Biochemist: A minibinder has to bury greasy side chains against its target while finding partners, or water, for every polar group nearby. Here the target is a bacterial VapC family toxin from a type II toxin-antitoxin system, and the site is largely hydrophobic, with scattered charges and exposed backbone.

The target sequence is MIILDTHTLIWFIMNDVKLSNNAKKLVVSSEAVFVSVATLWEIAIKMSIGKLSLDGDFDDLFPAQLLANELKVLPIHVDHLSQVSQLPLHHRDPFDRLIIAQGMVENMPIISRDAAFDAYPVKRIW

The starting binder is RVALDYEEALKFIKIFRKKVKKRKDNSEGKSEEELMDELEELAKEFFDYMMSVLIDMAEEEKKKQ

Backbone model:
């Protein structure tokens, strides 16, 4: 089981060259690929305030992409919030901190280009 | 266990969008930079609100035992 961070999901669904070949293979070949509720919130919030522009509306794009690519949605549990509160402030983005906490609590590798994740006890793959 | 799942996330996203639209519709006289600062603060406040809802749901579940 693996979790995608927000940029990895965006680059995957947009077929962006910034997605590494290794990450692309893992998303396609893994039996259980998760996207956090935190990632969906981040995308929707940033699109709403004009900080992120994608080719399509959130309501059209993401239900279709989750289904087409067999991506599972990982809910946010209180245990994830408890873990976030204990994270050292190496990384300050609240959405990324939630994803890191979920990877720690659920023992899932995170597909992410961001080497700052390596400051935490979570497996990052890129 | 109590969680914020995809269906709940969509409900919160709809609420947030209405708040953003209202702020944009009432932005007469504001610079583009001032409006963006307000929307970013609204996003931070809404994120904290969503997390507090999950905490409250978990506390209410403990009371029911």
């Amino acid at each position: 089981m693996i979790i995608l961070d927000t940029h990895t999901l965006i680059w995957f669904i947009m077929n962006d060259v910034k997605l590494s070949n290794n990450a692309k293979k893992l998303v396609v070949s893994s039996e259980a690929v998760f996207v956090s509720v935190a990632t969906l919130w981040e995308i929707a919030i940033k699109m709403s305030i004009g900080k992120l522009s994608l080719d399509g509306d959130f309501d059209d794009l993401f239900p279709a992409q989750l289904l087409a690519n067999e991506l599972k949605v990982l809910p946010i549990h209180v245990d994830h919030l408890s873990q976030v509160s204990q994270l050292p402030l190496h990384h300050r983005d609240p959405f990324d901190r939630l994803i890191i906490a979920q990877g720690m609590v659920e023992n899932m590798p995170i597909i992410s280009r961001d080497a700052a994740f390596d400051a935490y006890p979570v497996k990052r793959i890129w | 266990r109590v969680a914020l799942d995809y269906e709940e996330a969509l409900k919160f996203i709809k609420i947030f969008r209405k708040k953003v639209k209202k702020r944009k519709d009432n932005s007469e006289g504001k610079s583009e930079e001032e409006l963006m600062d307000e929307l970013e603060e609204l996003a931070k406040e809404f994120f904290d609100y969503m997390m507090s809802v999950l905490i409250d749901m978990a506390e209410e579940e403990k009371k029911k035992q």

What are we working from?

Structural biologist: A binder with two helices and an N-terminal loop. All structures and binding effects here are computed, and none is measured. Each mutant is built from, and compared with, the best design so far, the incumbent.

Biochemist: How do R17N, K24L, L39V and M50V fare together?

Structural biologist: The mutant underperforms in silico. In helix 1, Asn17 trades a salt bridge with target Asp59 for a hydrogen bond to target Ser48, while Leu24 cannot make lysine's bond to the Ser48 backbone. The smaller valines in helix 2 still reach target Ile49 and Trp41. Lost polar anchoring may contribute, but no substitution is isolated.

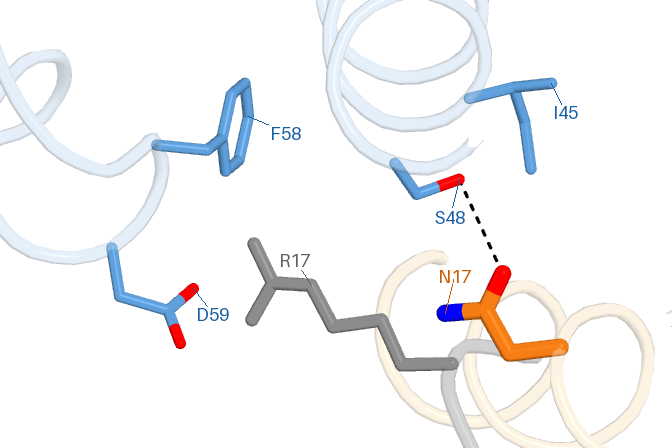
R17N near target Ser48 and Asp59, with the old side chain gray, the new one orange and target residues blue. The close-ups each come from a single predicted structure, whose polar contacts are dashed; a bond that most other predictions lack is treated as absent in the text.

Biochemist: What about Y6F with M51L?

Structural biologist: It is predicted to bind worse. Binder Phe6 keeps tyrosine's contacts with target Leu40, Leu66 and Val73 and adds Phe58. Binder Leu51 retains target Leu81 but loses Trp41 and Leu98, suggesting that methionine's longer reach is useful, although the missing tyrosine hydroxyl could matter too.

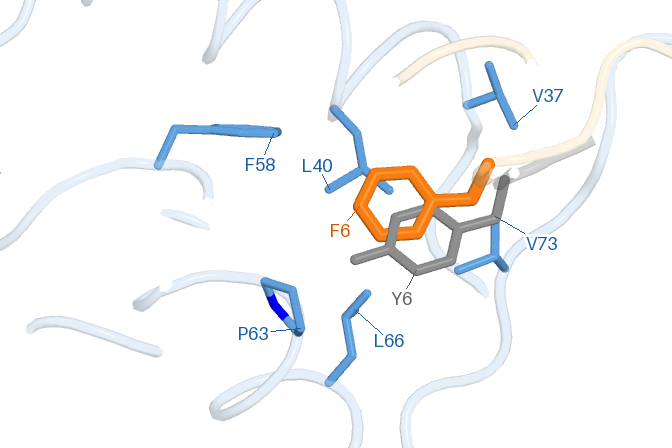
Y6F with target Leu40, Phe58, Leu66 and Val73.

Biochemist: And A3K with F16R?

Structural biologist: This is expected to be a much weaker binder, and it cannot be placed reliably on the target. In the incumbent, loop residue Ala3 touches target His77, and Phe16 of helix 1 covers target Ile45, Ser48 and Ile49. A charge against those isoleucines is plausibly costly, though Lys3 may share the blame.

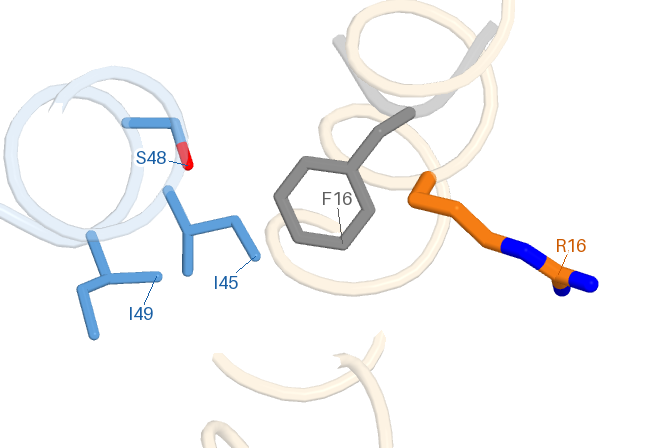
F16R with target Ile45, Ser48 and Ile49.

Biochemist: What comes of A9M, L10M, R17Q and K24R?

Structural biologist: The mutant outperforms in silico and becomes the incumbent. All these substitutions lie in helix 1. Met9 extends alanine's contacts with target Val37 and Trp41 to Leu40 and Phe58, and Met10 settles against Phe58, which leucine only grazed. Gln17 gives up the salt bridge to target Asp59, but binder Lys14 takes it over. Arg24 bonds to the backbone of target Ile49 instead of Ser48. Flexible methionines filling hydrophobic space are a likely explanation, though the credit belongs to the set.

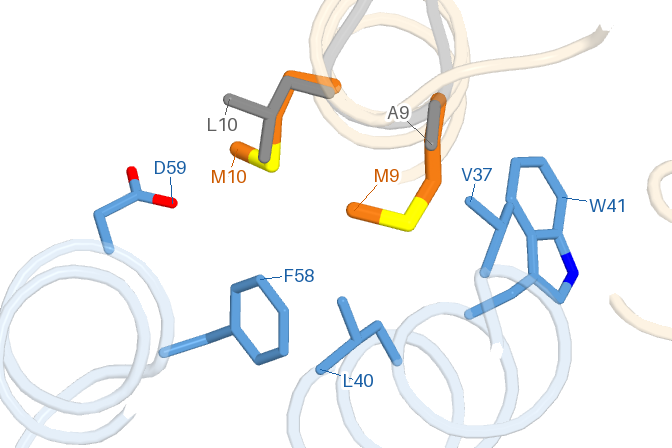
A9M and L10M with target Val37, Leu40, Trp41 and Phe58.

Biochemist: Suppose we take M9R and F16E.

Structural biologist: That is far inferior by the score, with no trustworthy bound arrangement. Binder Met9 and Phe16 both cover hydrophobic surface, around target Trp41 and Ile45 respectively. Charged replacements would presumably have to shed water there with little compensation.

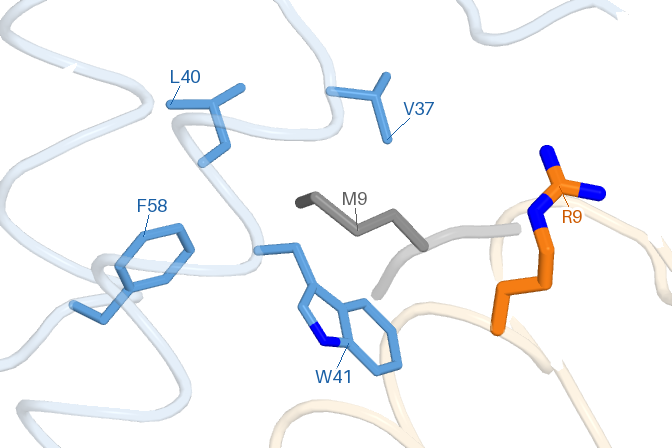
M9R, overlaid on the incumbent's pose, with target Val37, Leu40, Trp41 and Phe58.

Biochemist: What does E40V do alone?

Structural biologist: The mutant is predicted to bind much worse. Glu40, in the binder's helix 2, lies along target Lys51 and forms a salt bridge with it. Valine, short and uncharged, only brushes Lys51 and Ile49. The bridge from binder Lys14 to target Asp59 also disappears, so this charge pair may help seat the whole binder.

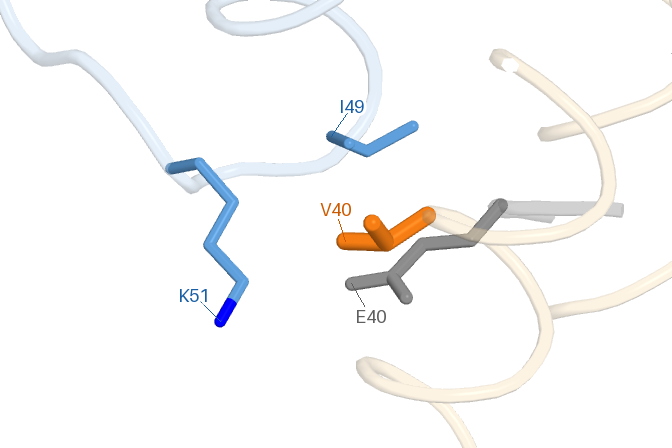
E40V with target Ile49 and Lys51.

Biochemist: How about L4A and I13M?

Structural biologist: The pair underperforms in silico. In the loop, Ala4 keeps the backbone hydrogen bond with target Ile76 but exchanges Val37 for Trp41. Binder Met13 adds target Ile45 to Trp41 and Ala44. Binder Arg1 loses salt bridges to target Asp79 and Glu106 as the loop gains backbone bonds. These mixed changes give no clear cause.

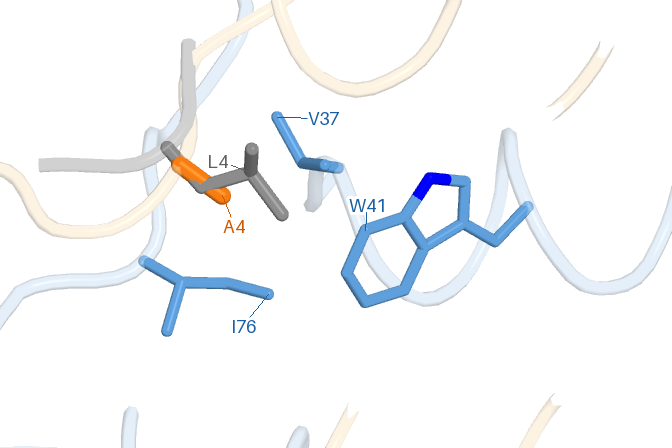
L4A with target Val37, Trp41 and Ile76.

Biochemist: What happens with V2P, K18E, L54P and I55V?

Structural biologist: This mutant is expected to be a weaker binder. Binder Pro2, which has no amide hydrogen, loses valine's backbone bond to target His77. Pro54 gives up target Ile76 and His77, touching Val78 and Leu81, and probably strains helix 2. Binder Val55 recedes from target Leu81, while position 18 makes no lasting contact either way. The prolines are the natural suspects.

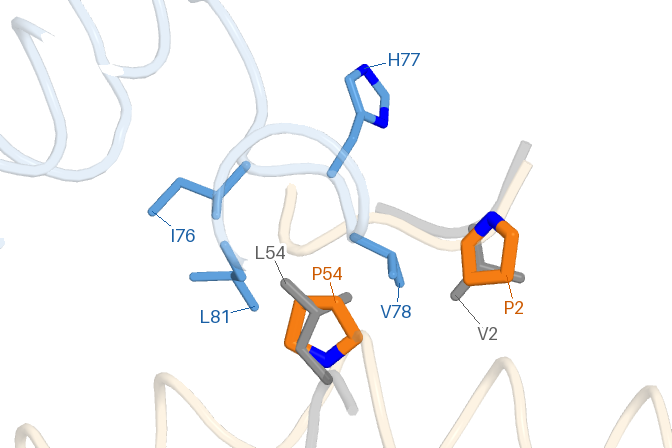
L54P and V2P with target Ile76, His77, Val78 and Leu81.

Biochemist: And V20Y?

Structural biologist: It underperforms badly in silico. Where valine in helix 1 only skims target Ser48 and Ile49, tyrosine rests on both and bonds to the Ser48 backbone. Yet binder Asp5, Met9 and Phe12 lose target Pro75, Phe58 and Trp41, respectively. The bulky ring may shift the helix, making a local gain at a wider cost.

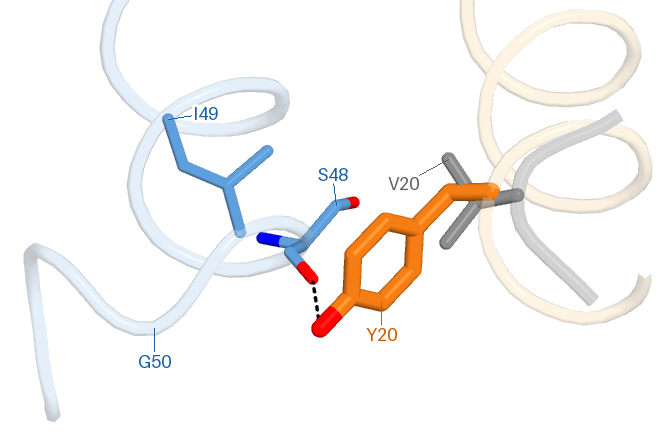
V20Y with target Ser48, Ile49 and Gly50.

Biochemist: What does F47Y give?

Structural biologist: A mutant superior by the score, which becomes the incumbent. This helix 2 ring keeps target Trp41 and Phe95 and now meets Pro94, perhaps because the hydroxyl extends its reach. The loop also shifts, with binder Arg1 exchanging its salt bridges for a backbone bond to target Val78.

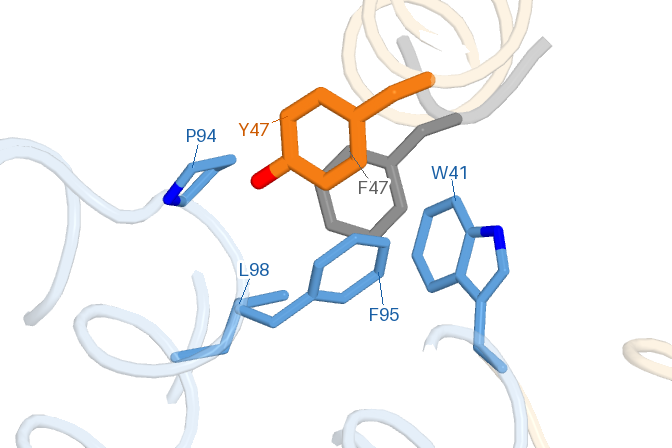
F47Y with target Trp41, Pro94, Phe95 and Leu98.

Biochemist: How does Y6H with K62L compare?

Structural biologist: It is predicted to bind worse. Binder His6 keeps target Leu40 and adds Val73, while binder position 62 hardly meets target Ser82 as either residue. Binder Ile13 loses target Ile45. A more polar ring may suit this greasy patch less, but the contacts do not settle it.

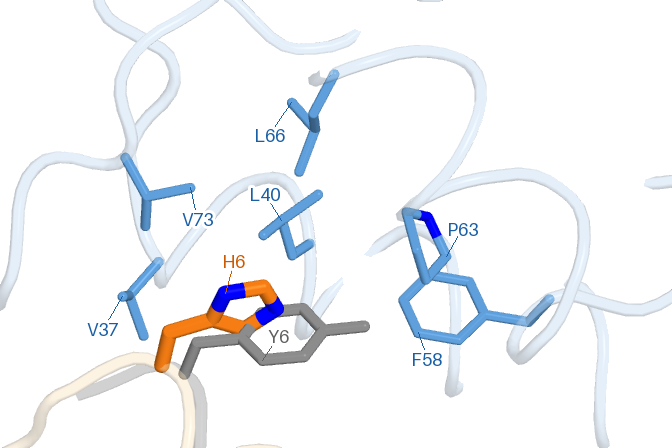
Y6H with target Leu40, Phe58, Leu66 and Val73.

Biochemist: And Y47L?

Structural biologist: The result is far inferior by the score. Binder Leu47 touches the same target residues as tyrosine, Trp41, Pro94 and Phe95, so the partners alone do not explain it, though the loop does lose its hold on target Val78. I infer that a broad, flat ring fits here better than a branched aliphatic chain.

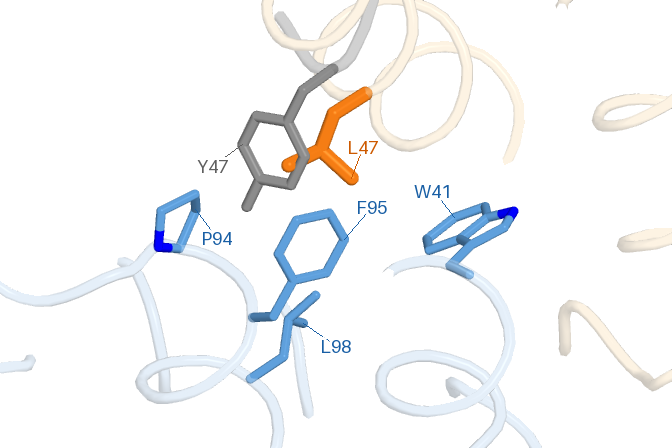
Y47L with target Trp41, Pro94 and Phe95.

Biochemist: What about R1Y with I13L?

Structural biologist: Together they underperform in silico. Binder Tyr1 preserves arginine's backbone bond and contact with target Val78. Binder Leu13 keeps target Ala44 but swaps Ile45 for Phe58, and binder Leu4 and Met51 both lose target Trp41. Thinner coverage of that tryptophan could be the cost.

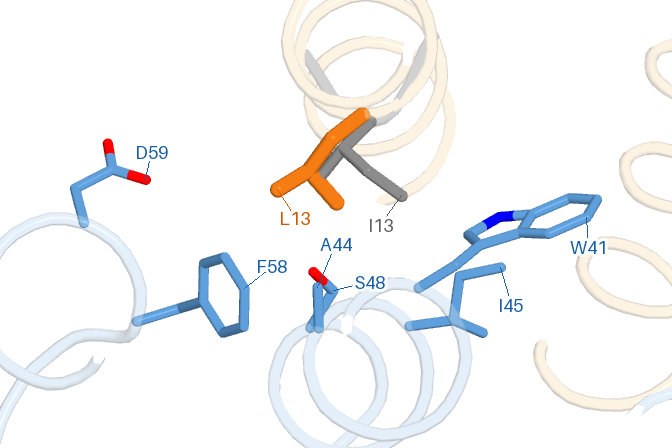
I13L with target Trp41, Ala44, Ile45 and Phe58.

Biochemist: How do F46A and Y47W fare?

Structural biologist: This mutant is expected to be a stronger binder and takes over as incumbent. Binder Trp47 keeps target Trp41 and Phe95, leaves Pro94, and reaches Ala38, Ile76 and Leu98. Binder Ala46 touches target Trp41, whereas phenylalanine only grazed Ile45. The larger indole seems to fill the hydrophobic pocket more completely, possibly helped by its smaller neighbour.

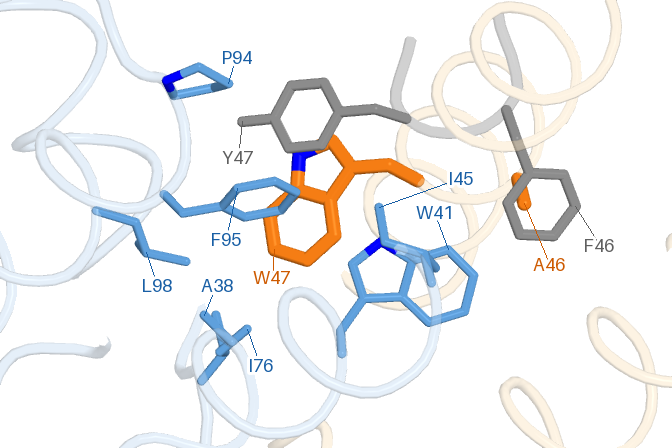
Y47W and F46A with target Ala38, Trp41, Ile76, Phe95 and Leu98.

Biochemist: What is the effect of I13N?

Structural biologist: The mutant is inferior by the score. Binder Ile13 spans target Trp41, Ala44 and Phe58, while asparagine retains only Trp41. A polar amide is probably a poor match for that nonpolar surface.

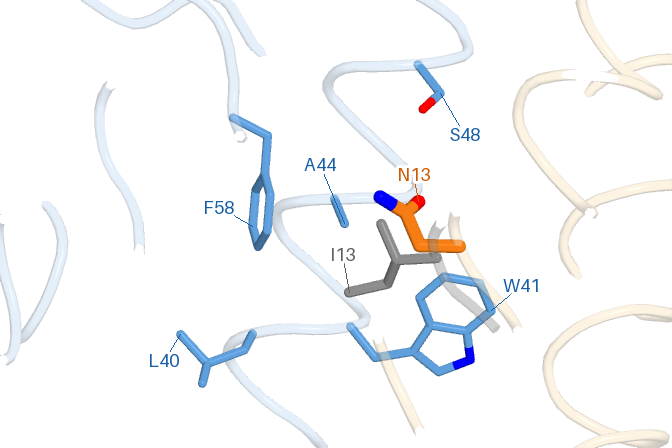
I13N with target Trp41, Ala44 and Phe58.

Biochemist: And W47Y, with binder Ala46 still in place?

Structural biologist: It is predicted to bind far worse. Binder Tyr47 keeps target Trp41 and Phe95 and gains a hydrogen bond to the Pro94 backbone, but loses Ala38, Ile76 and Leu98. This isolates the tryptophan's value in this background, and suggests that filling the pocket outweighs that bond.

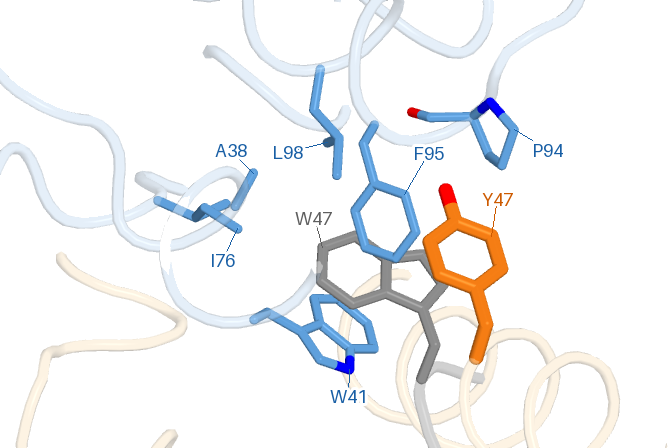
W47Y with target Ala38, Ile76, Pro94 and Leu98.

Biochemist: What if I13N and W47Y are combined?

Structural biologist: We get what is expected to be a much weaker binder. Binder Asn13 again holds only target Trp41. Binder Tyr47 bonds to target Pro94 and touches Phe95, but now loses Trp41 along with Ala38, Ile76 and Leu98. Neither substitution appears to compensate for the other.

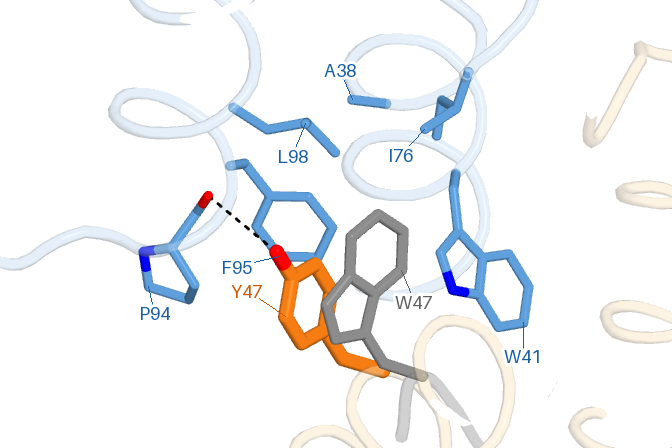
W47Y, in the mutant also carrying I13N, with target Trp41, Pro94 and Phe95.

Biochemist: What does I55V do alone?

Structural biologist: It is about level by the score, so the incumbent stays. Ile55 in helix 2 leans on target Leu81, while valine only brushes Leu81 and Val78. The extra carbon apparently contributes little.

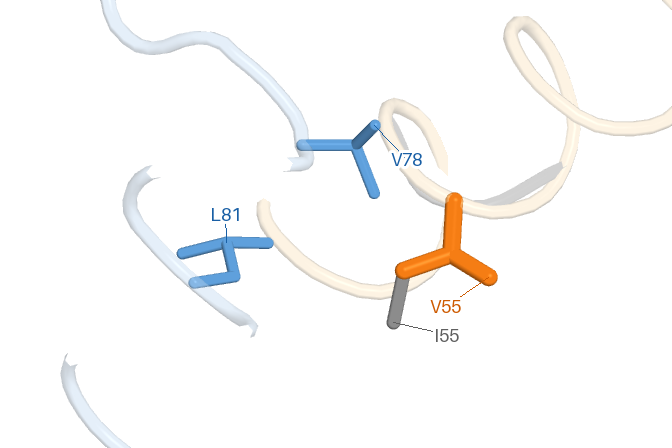
I55V with target Val78 and Leu81.

Biochemist: Which design comes out best overall?

Structural biologist: The one carrying A9M, L10M, R17Q, K24R, F46A and F47W relative to the start. It is predicted to bind far better than the starting binder, with a confidently modelled interface.

Its sequence is RVALDYEEMMKFIKIFQKKVKKRRDNSEGKSEEELMDELEELAKEAWDYMMSVLIDMAEEEKKKQ

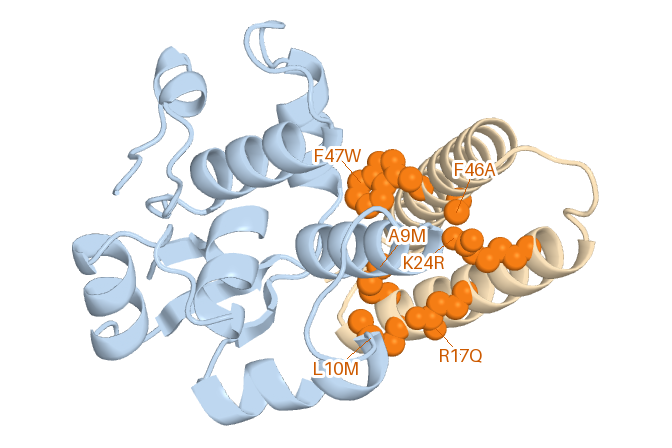
The final complex, with the target pale blue, the binder pale orange and side chains that differ from the start as orange spheres.

Biochemist: So what does this target want from a binder?

Structural biologist: The predictions favor hydrophobic coverage around target Trp41. The clearest preference is a large aromatic at binder position 47, best tryptophan alongside Ala46, reaching target Ala38, Ile76, Phe95 and Leu98. In helix 1, Ile13 suits the surface at target Ala44 and Phe58. Binder Tyr6, Met9, Met10 and Phe16 extend the coverage, and Met51 and Leu54 meet target Leu81, although these positions are tested only in combinations.

At the edges, the predictions favor binder Glu40 paired with target Lys51. The best design also bonds Arg24 to the backbone of target Ser48 and Ile49, and its loop backbone to target Ile76 and His77.

They disfavor a bulky ring at binder position 20, a polar amide at 13, leucine at 47 and loss of the acid at 40. Charges at 9 or 16 and prolines at 2 or 54 also look risky, while 55 tolerates valine. An added hydrogen bond seems worth little here if hydrophobic packing is lost to make it.